# A nanobody against the edge of a CIAO1-like protein

The surface this nanobody covers is an exposed beta strand and the loops around it. The strand offers both backbone groups for hydrogen bonding and hydrophobic side chains for packing, with charged residues close by. It belongs to a putative cytosolic iron-sulfur protein assembly protein, CIAO1-like, from Smittium culicis.

Target sequence: MCKLTEIQVLTGHEGQVWKVRWNPAGDRLLSCSGDKSIRLWAPLNPSILKQIHSPPSRKDSGWTCLFNLDNAHKRAVRHVCFEPTSGQVFASASFDGTCAIWDQNYSKGS

Starting nanobody: DVQLVESGGGLVQPGGSLRLSCAASESISRYEAMAWYRQGPGEQRELVAVIPVDEPNIYADSVKGRFTISRDNAKNMVYLLMSNLRPEDTAVYYCNRVYATPWGQGTQVTVSS

The predicted pose of the binder on its target:
Amino acid sequence: MCKLTEIQVLTGHEGQVWKVRWNPAGDRLLSCSGDKSIRLWAPLNPSILKQIHSPPSRKDSGWTCLFNLDNAHKRAVRHVCFEPTSGQVFASASFDGTCAIWDQNYSKGS
Amino acid sequence: DVQLVESGGGLVQPGGSLRLSCAASESISRYEAMAWYRQGPGEQRELVAVIPVDEPNIYADSVKGRFTISRDNAKNMVYLLMSNLRPEDTAVYYCNRVYATPWGQGTQVTVSS
Repeated sequence: MCKLTEIQVLTGHEGQVWKVRWNPAGDRLLSCSGDKSIRLWAPLNPSILKQIHSPPSRKDSGWTCLFNLDNAHKRAVRHVCFEPTSGQVFASASFDGTCAIWDQNYSKGS
Repeated sequence: DVQLVESGGGLVQPGGSLRLSCAASESISRYEAMAWYRQGPGEQRELVAVIPVDEPNIYADSVKGRFTISRDNAKNMVYLLMSNLRPEDTAVYYCNRVYATPWGQGTQVTVSS
């Protein structure tokens, strides 16, 4: 039987969160929402990155929002995904009839 | 690519204060987390302070209560106010979006008696 422990709740979206996606390295998380935004989340401390396989305690500062692409689309953002090799680029899809490609030049925690 | 230029470093006595500035070549989104890092002689670059998107500022334990990060999005500026400086704060200080590349030249802070 698997024991599940909630590590952290990521707050900030002002509408339904439709999708979350890990980057290829597993050290970034994208989220998209009915609030027309896309958020990128990551741990702040390099020591925390070394502990990804062992979740931090509830007292540790874990994941935080690195950016909020406020109004990334004109309507709800229904899907996001990273480019599968490097994770430097990601795509988004929206009810506004468009897809967008984004490059933020974030490192993979190297 | 956004270019970030650090300035405001210098030589200061222990207990002194400095304000570092980070100027962006392009508009910095008010919705992007920004950070200051430092690299001392022979050391790895370490995170010093973060101004997140919509959370309280975060500081390394070694600088809590002494350093304050702030931003002025209208001027495309990020600041680090350093007070009660110690010799161990001697480093090259860099500003960037959190975990982003590439790095600027940084600004040297030297604290010596």

Numbering runs sequentially along each chain, with no antibody scheme. All structures and changes in binding here come from computation rather than measurement.

At the start, the binder's CDR1 pairs its backbone with target L66 and N68. CDR2 lies against target T64, C65 and F67, while CDR3 reaches L66 and the loops around L44 and Y106. Each step mutates the reference, the best design so far, and mutations carry forward only when a variant becomes the new reference.

## CDR3, CDR2 and the target's flanking loops

Step 1, Y99W/T101Y, gives a poorer predicted binder. In the reference, binder Y99 packs against target R28, A42, P43 and L44 and hydrogen-bonds to the backbone from P43 to N45, while T101 only grazes S107. Tryptophan is larger and lacks the hydroxyl, so it may fit this niche badly. The variant has no reliable pose, however, and either mutation could be responsible.

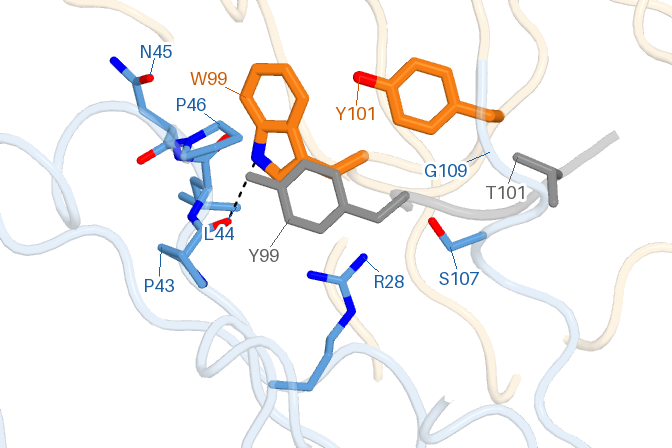
Y99W/T101Y near target R28, P43, L44 and S107, with old side chains in gray, new ones in orange and target residues in blue. Dashes in these pictures mark polar contacts in a single prediction; the text goes by what most predictions agree on, which may be fewer bonds.

Step 2, R97V/T101G, is expected to hurt. Binder R97 lies against target Y106, and a short valine probably cannot cover that ring as arginine does. Glycine at 101 may also loosen CDR3. Where this variant would sit is uncertain.

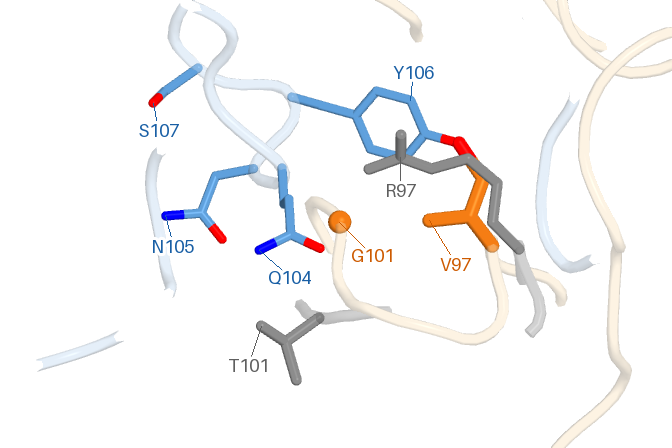
R97V/T101G beside target Q104, N105, Y106 and S107.

In step 3, V53G/V98A/A100L is predicted to bind far more weakly. Binder V53 covers target C65 and F67, V98 covers L66, and A100 rests on Y106. The mutations strip hydrophobic bulk from the strand and add it where room may be scarce. Either could be costly, and no dependable structure emerges to tell them apart.

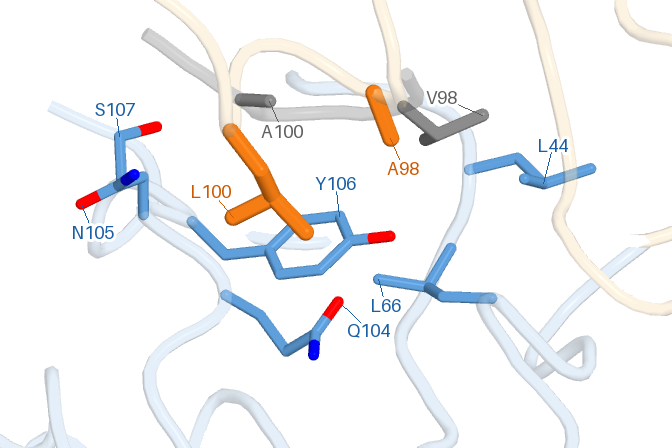
V98A and A100L near target L44, L66 and Y106, with the variant laid onto the earlier design's pose.

Step 4, R97K/T101G, yields a poorer predicted binder, again without a settled position. Lysine keeps the charge at binder position 97 but lacks the flat guanidinium group that can suit a ring like target Y106. Since step 2 shares T101G, the glycine could equally account for both results.

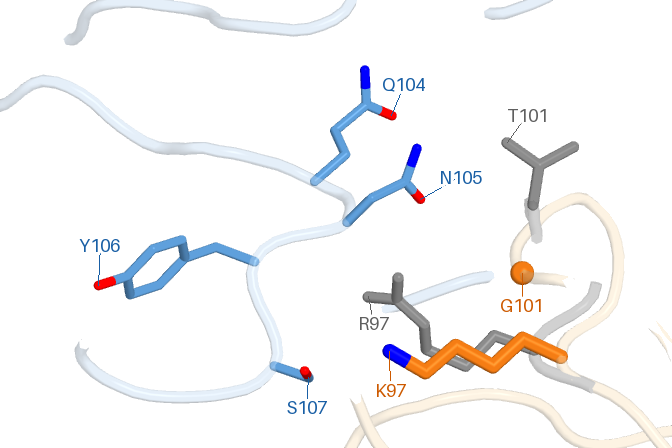
R97K/T101G next to the target loop from Q104 to S107.

Step 5, V53G/D54Y/Y99L, is expected to hurt badly. It removes the binder side chain covering target C65 and F67, the acid that forms a salt bridge with R39, and the tyrosine tucked against the P43 loop. The complex cannot be modelled with confidence, so their shares of the loss are unknown.

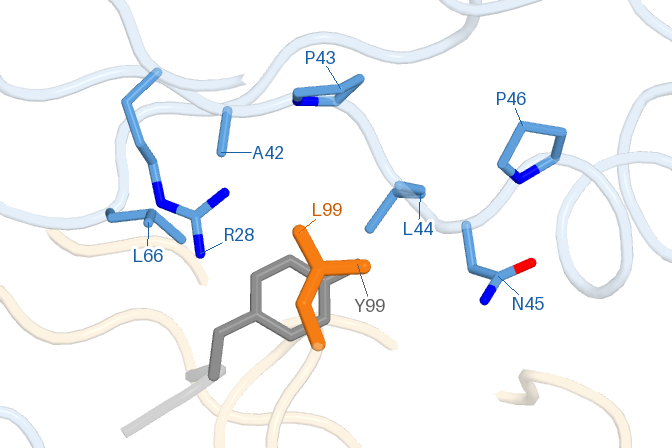
Y99L among target R28, A42, P43, L44 and L66.

With V53Q/Y99L in step 6, the binder is predicted to bind more weakly. Glutamine brings a polar group to the hydrophobic patch at target C65 and F67, and leucine has no hydroxyl to offer the P43 loop. The setback is smaller than in step 5, consistent with some value in keeping binder D54, although position 53 also differs and the pose remains unclear.

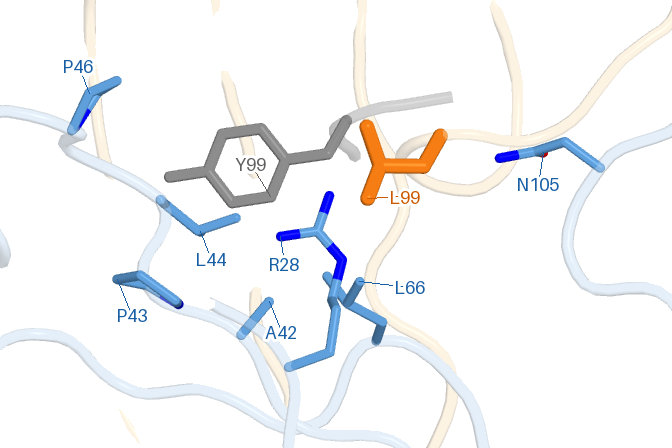
Y99L facing target A42, P43, L44 and P46.

Step 7, D54S/R97I, makes a much poorer predicted binder. Serine cannot replace the charge pairing between binder D54 and target R39, and isoleucine offers Y106 a shorter, branched surface than arginine does. These are plausible costs, but no trustworthy pose is available to check them.

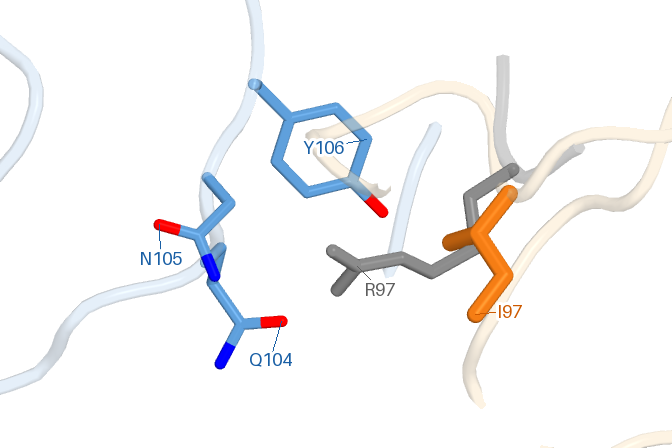
R97I near target Q104, N105 and Y106, with the variant overlaid on the earlier design's pose.

## The strand from W63 to N68 and its neighbors

Step 8, A33T/V98L, is expected to help and becomes the reference. Binder T33 keeps alanine's backbone pairing and packing with target L66, and adds a hydrogen bond to the backbone of C65. A small hydroxyl-bearing side chain suits a strand edge with exposed polar groups. Binder L98 still meets L66, perhaps more fully than valine, though the two mutations are not tested separately.

The surroundings adjust too. Binder I58 moves from target L44 to I52 and Y99 gains I48, while Y31 loses its hydrogen bond to D70 and V53 leaves C65.

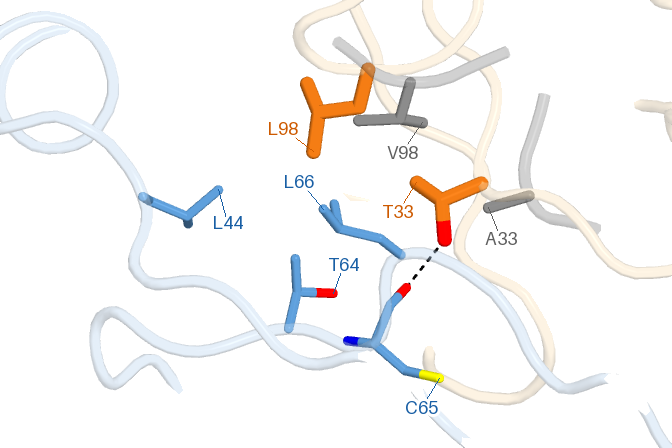
A33T/V98L around target L44, T64, C65 and L66.

In step 9, R30L/Y99V is predicted to bind more weakly. Binder R30 forms a salt bridge with target D70, which leucine cannot make. Y99 now spans target A42, I48 and L66 and bonds to the backbone of P43 and N45, a reach that valine probably cannot match. The variant's placement is too doubtful to show which matters more.

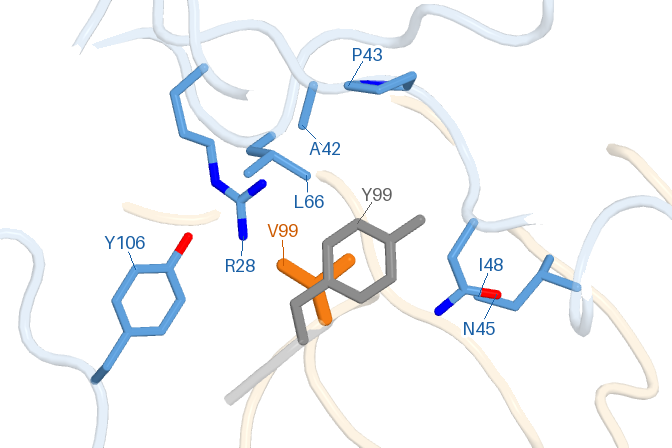
Y99V amid target A42, P43, N45, I48 and L66.

Step 10, R30T/V53M/E55F, produces a poorer predicted binder with a shifted pose. Binder F55 trades glutamate's hydrogen bond to target T64 for packing against W63 and T64. Neither T30 nor M53 holds a steady contact, so the D70 salt bridge and valine's contact with F67 disappear. Binder I58 regains target L44, but Y99 loses I48. The new aromatic contact apparently does not cover these losses.

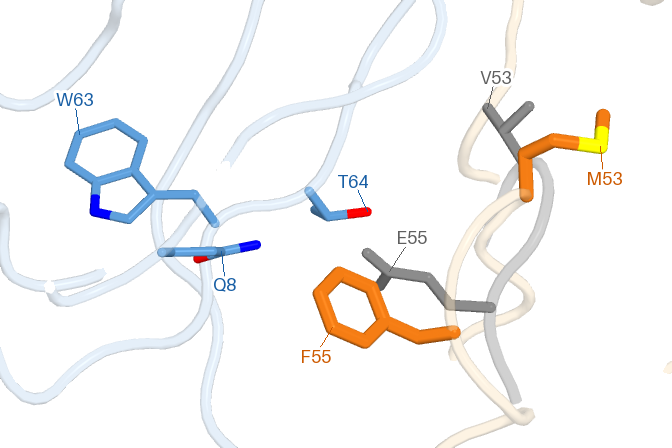
E55F and V53M near target Q8, W63 and T64, with the old binder laid onto the new pose.

Step 11, E32F, is predicted to bind far more tightly and takes over as the reference. Binder E32 lies against target F67, placing a charge beside a hydrophobic ring. Phenylalanine keeps that contact and also reaches Y106, linking the strand to the neighboring loop, while binder V53 returns to C65. As a lone mutation, it earns the credit, and the likely reason is that an aromatic ring suits a space between two other rings much better than a carboxylate does.

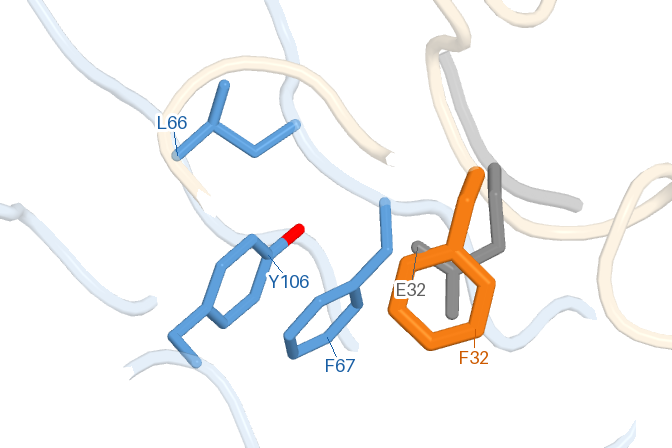
E32F with target L66, F67 and Y106.

## CDR1 along the strand and CDR3 over L66

Step 12, S29P/Y31L/V53I, is a better predicted binder and the next reference. Binder L31 retains the backbone bond to target N68 and the packing on L69, but gives up tyrosine's packing and hydrogen bond with N71. I53 touches C65, where valine had come to touch both C65 and N68. Position 29 has no lasting target contact before or after. The contacts do not explain the gain, though proline might stiffen CDR1 in a useful shape.

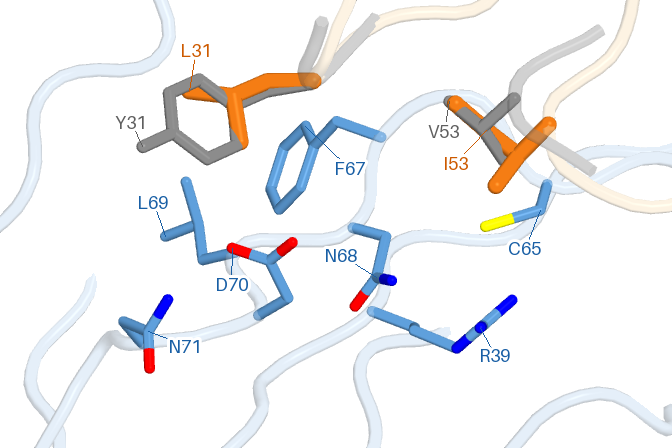
Y31L and V53I along target C65, F67, N68, L69 and N71.

Step 13, L31I/D54G/L98N, is expected to hurt severely. Binder I31 still touches target L69 but loses the backbone bond to N68, G54 gives up the R39 salt bridge, and N98 sets a polar amide against hydrophobic L66. The pose moves: binder I53 picks up target F67, but F32 leaves Y106, Y99 leaves A42 and R97 loses a backbone bond to Q104. Any of the three mutations could drive this disruption.

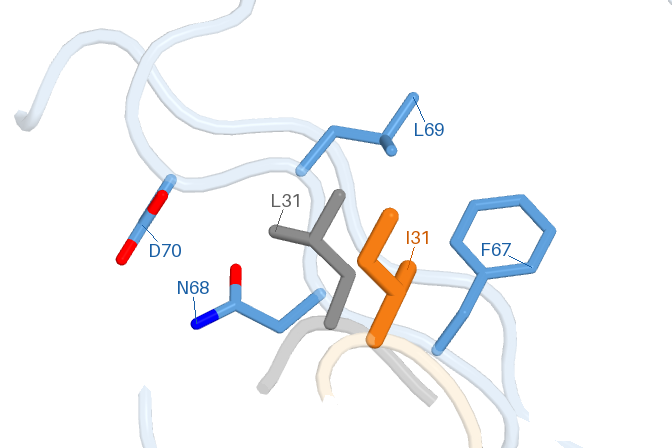
L31I beside target F67, N68, L69 and D70.

For step 14, F32R/I53T/I58V, the result is a far poorer predicted binder with no convincing pose. Arginine returns a charge to the space between target F67 and Y106, a likely liability given step 11. Threonine also makes the binder's contact with C65 more polar, and valine shortens the side chain that reaches I52.

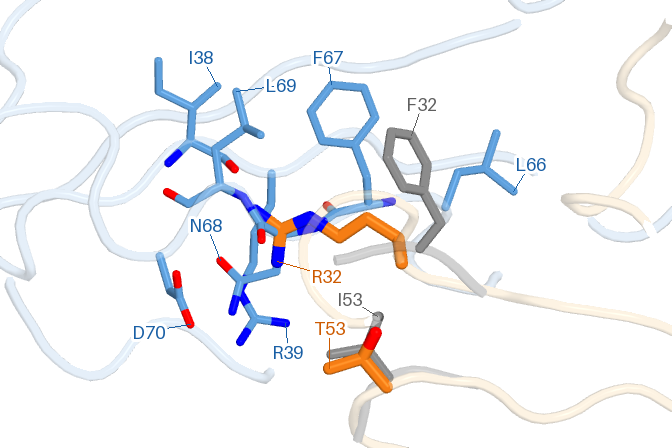
F32R and I53T near target R39, L66, F67 and N68, with the variant superimposed on the earlier design's pose.

In step 15, F32N/R97S/L98F is predicted to bind much more weakly. Binder N32 merely brushes target L66, F67 and N68, leaving the ring's job undone. S97 loses the hydrogen bonds that arginine now makes to the backbone of Q104 and N105. The larger F98 reaches L44 as well as L66, but the binder shifts. Its L31 leaves target L69 and its Y99 loses A42 and P43, and fresh contacts from I53 and Y99 do not appear to compensate.

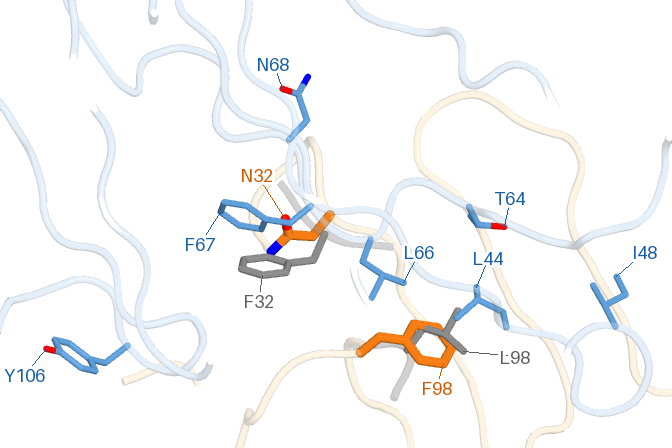
F32N and L98F among target L44, L66, F67, N68 and Y106.

Step 16, L98R, is expected to hurt greatly. Binder R98 still lies on target L66 and even adds a hydrogen bond to the backbone of L44, while V50 and I53 gain packing. However, binder L47 loses target I48 and Y99 loses its bond to the N45 backbone. This single mutation suggests that a long, charged side chain in a hydrophobic site costs more than its extra contacts return.

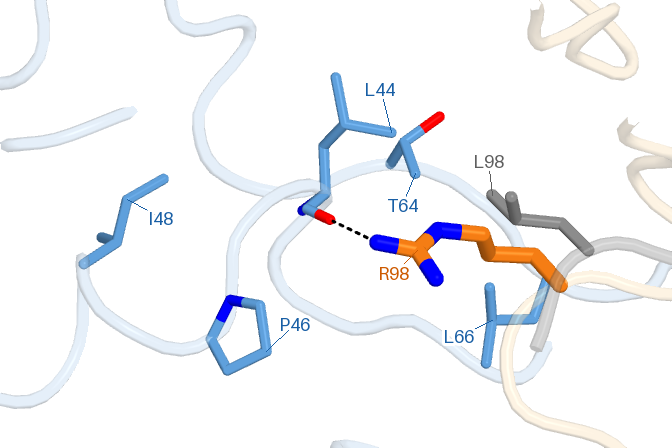
L98R near target L44, P46, I48 and L66.

## What this target wants from a binder

The best design comes from step 12. It carries S29P/Y31L/E32F/A33T/V53I/V98L, has a confidently modelled interface and is predicted to bind far more tightly than the start.

Final nanobody: DVQLVESGGGLVQPGGSLRLSCAASESIPRLFTMAWYRQGPGEQRELVAVIPIDEPNIYADSVKGRFTISRDNAKNMVYLLMSNLRPEDTAVYYCNRLYATPWGQGTQVTVSS

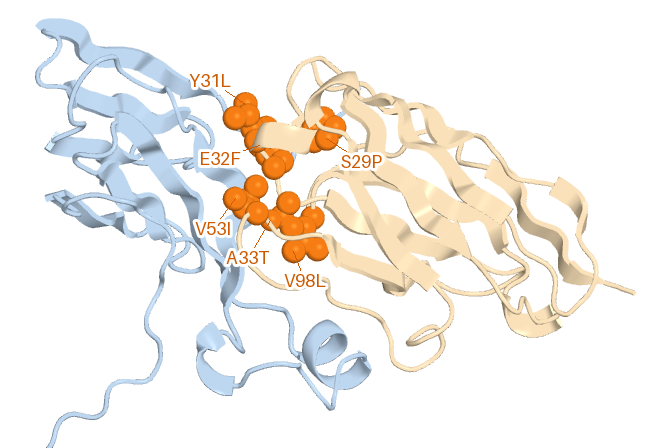
The whole final complex, with the target in pale blue, the binder in pale orange and side chains that differ from the start as orange spheres.

The predictions favor a binder that pairs its backbone with the target strand, through positions 31 and 33 to N68 and L66, and covers the nearby side chains with hydrophobic ones. The clearest preference is for phenylalanine at binder position 32, between target F67 and Y106. The favored design also has leucine at 98 over L66, threonine at 33 bonding to the C65 backbone, leucine at 31 on L69 and isoleucine at 53 on C65, although these arrive in combinations.

Around that core, the predictions favor keeping binder Y99 against the P43 loop, R97 at the backbone of Q104 and N105, and the salt bridges from D54 to target R39 and from R30 to target D70. Every variant that replaces one of these is a poorer predicted binder, though always with other mutations present. They most clearly disfavor glutamate at binder position 32 and arginine at 98, with less direct evidence against other polar residues at those sites and against glycine or polar side chains at 53.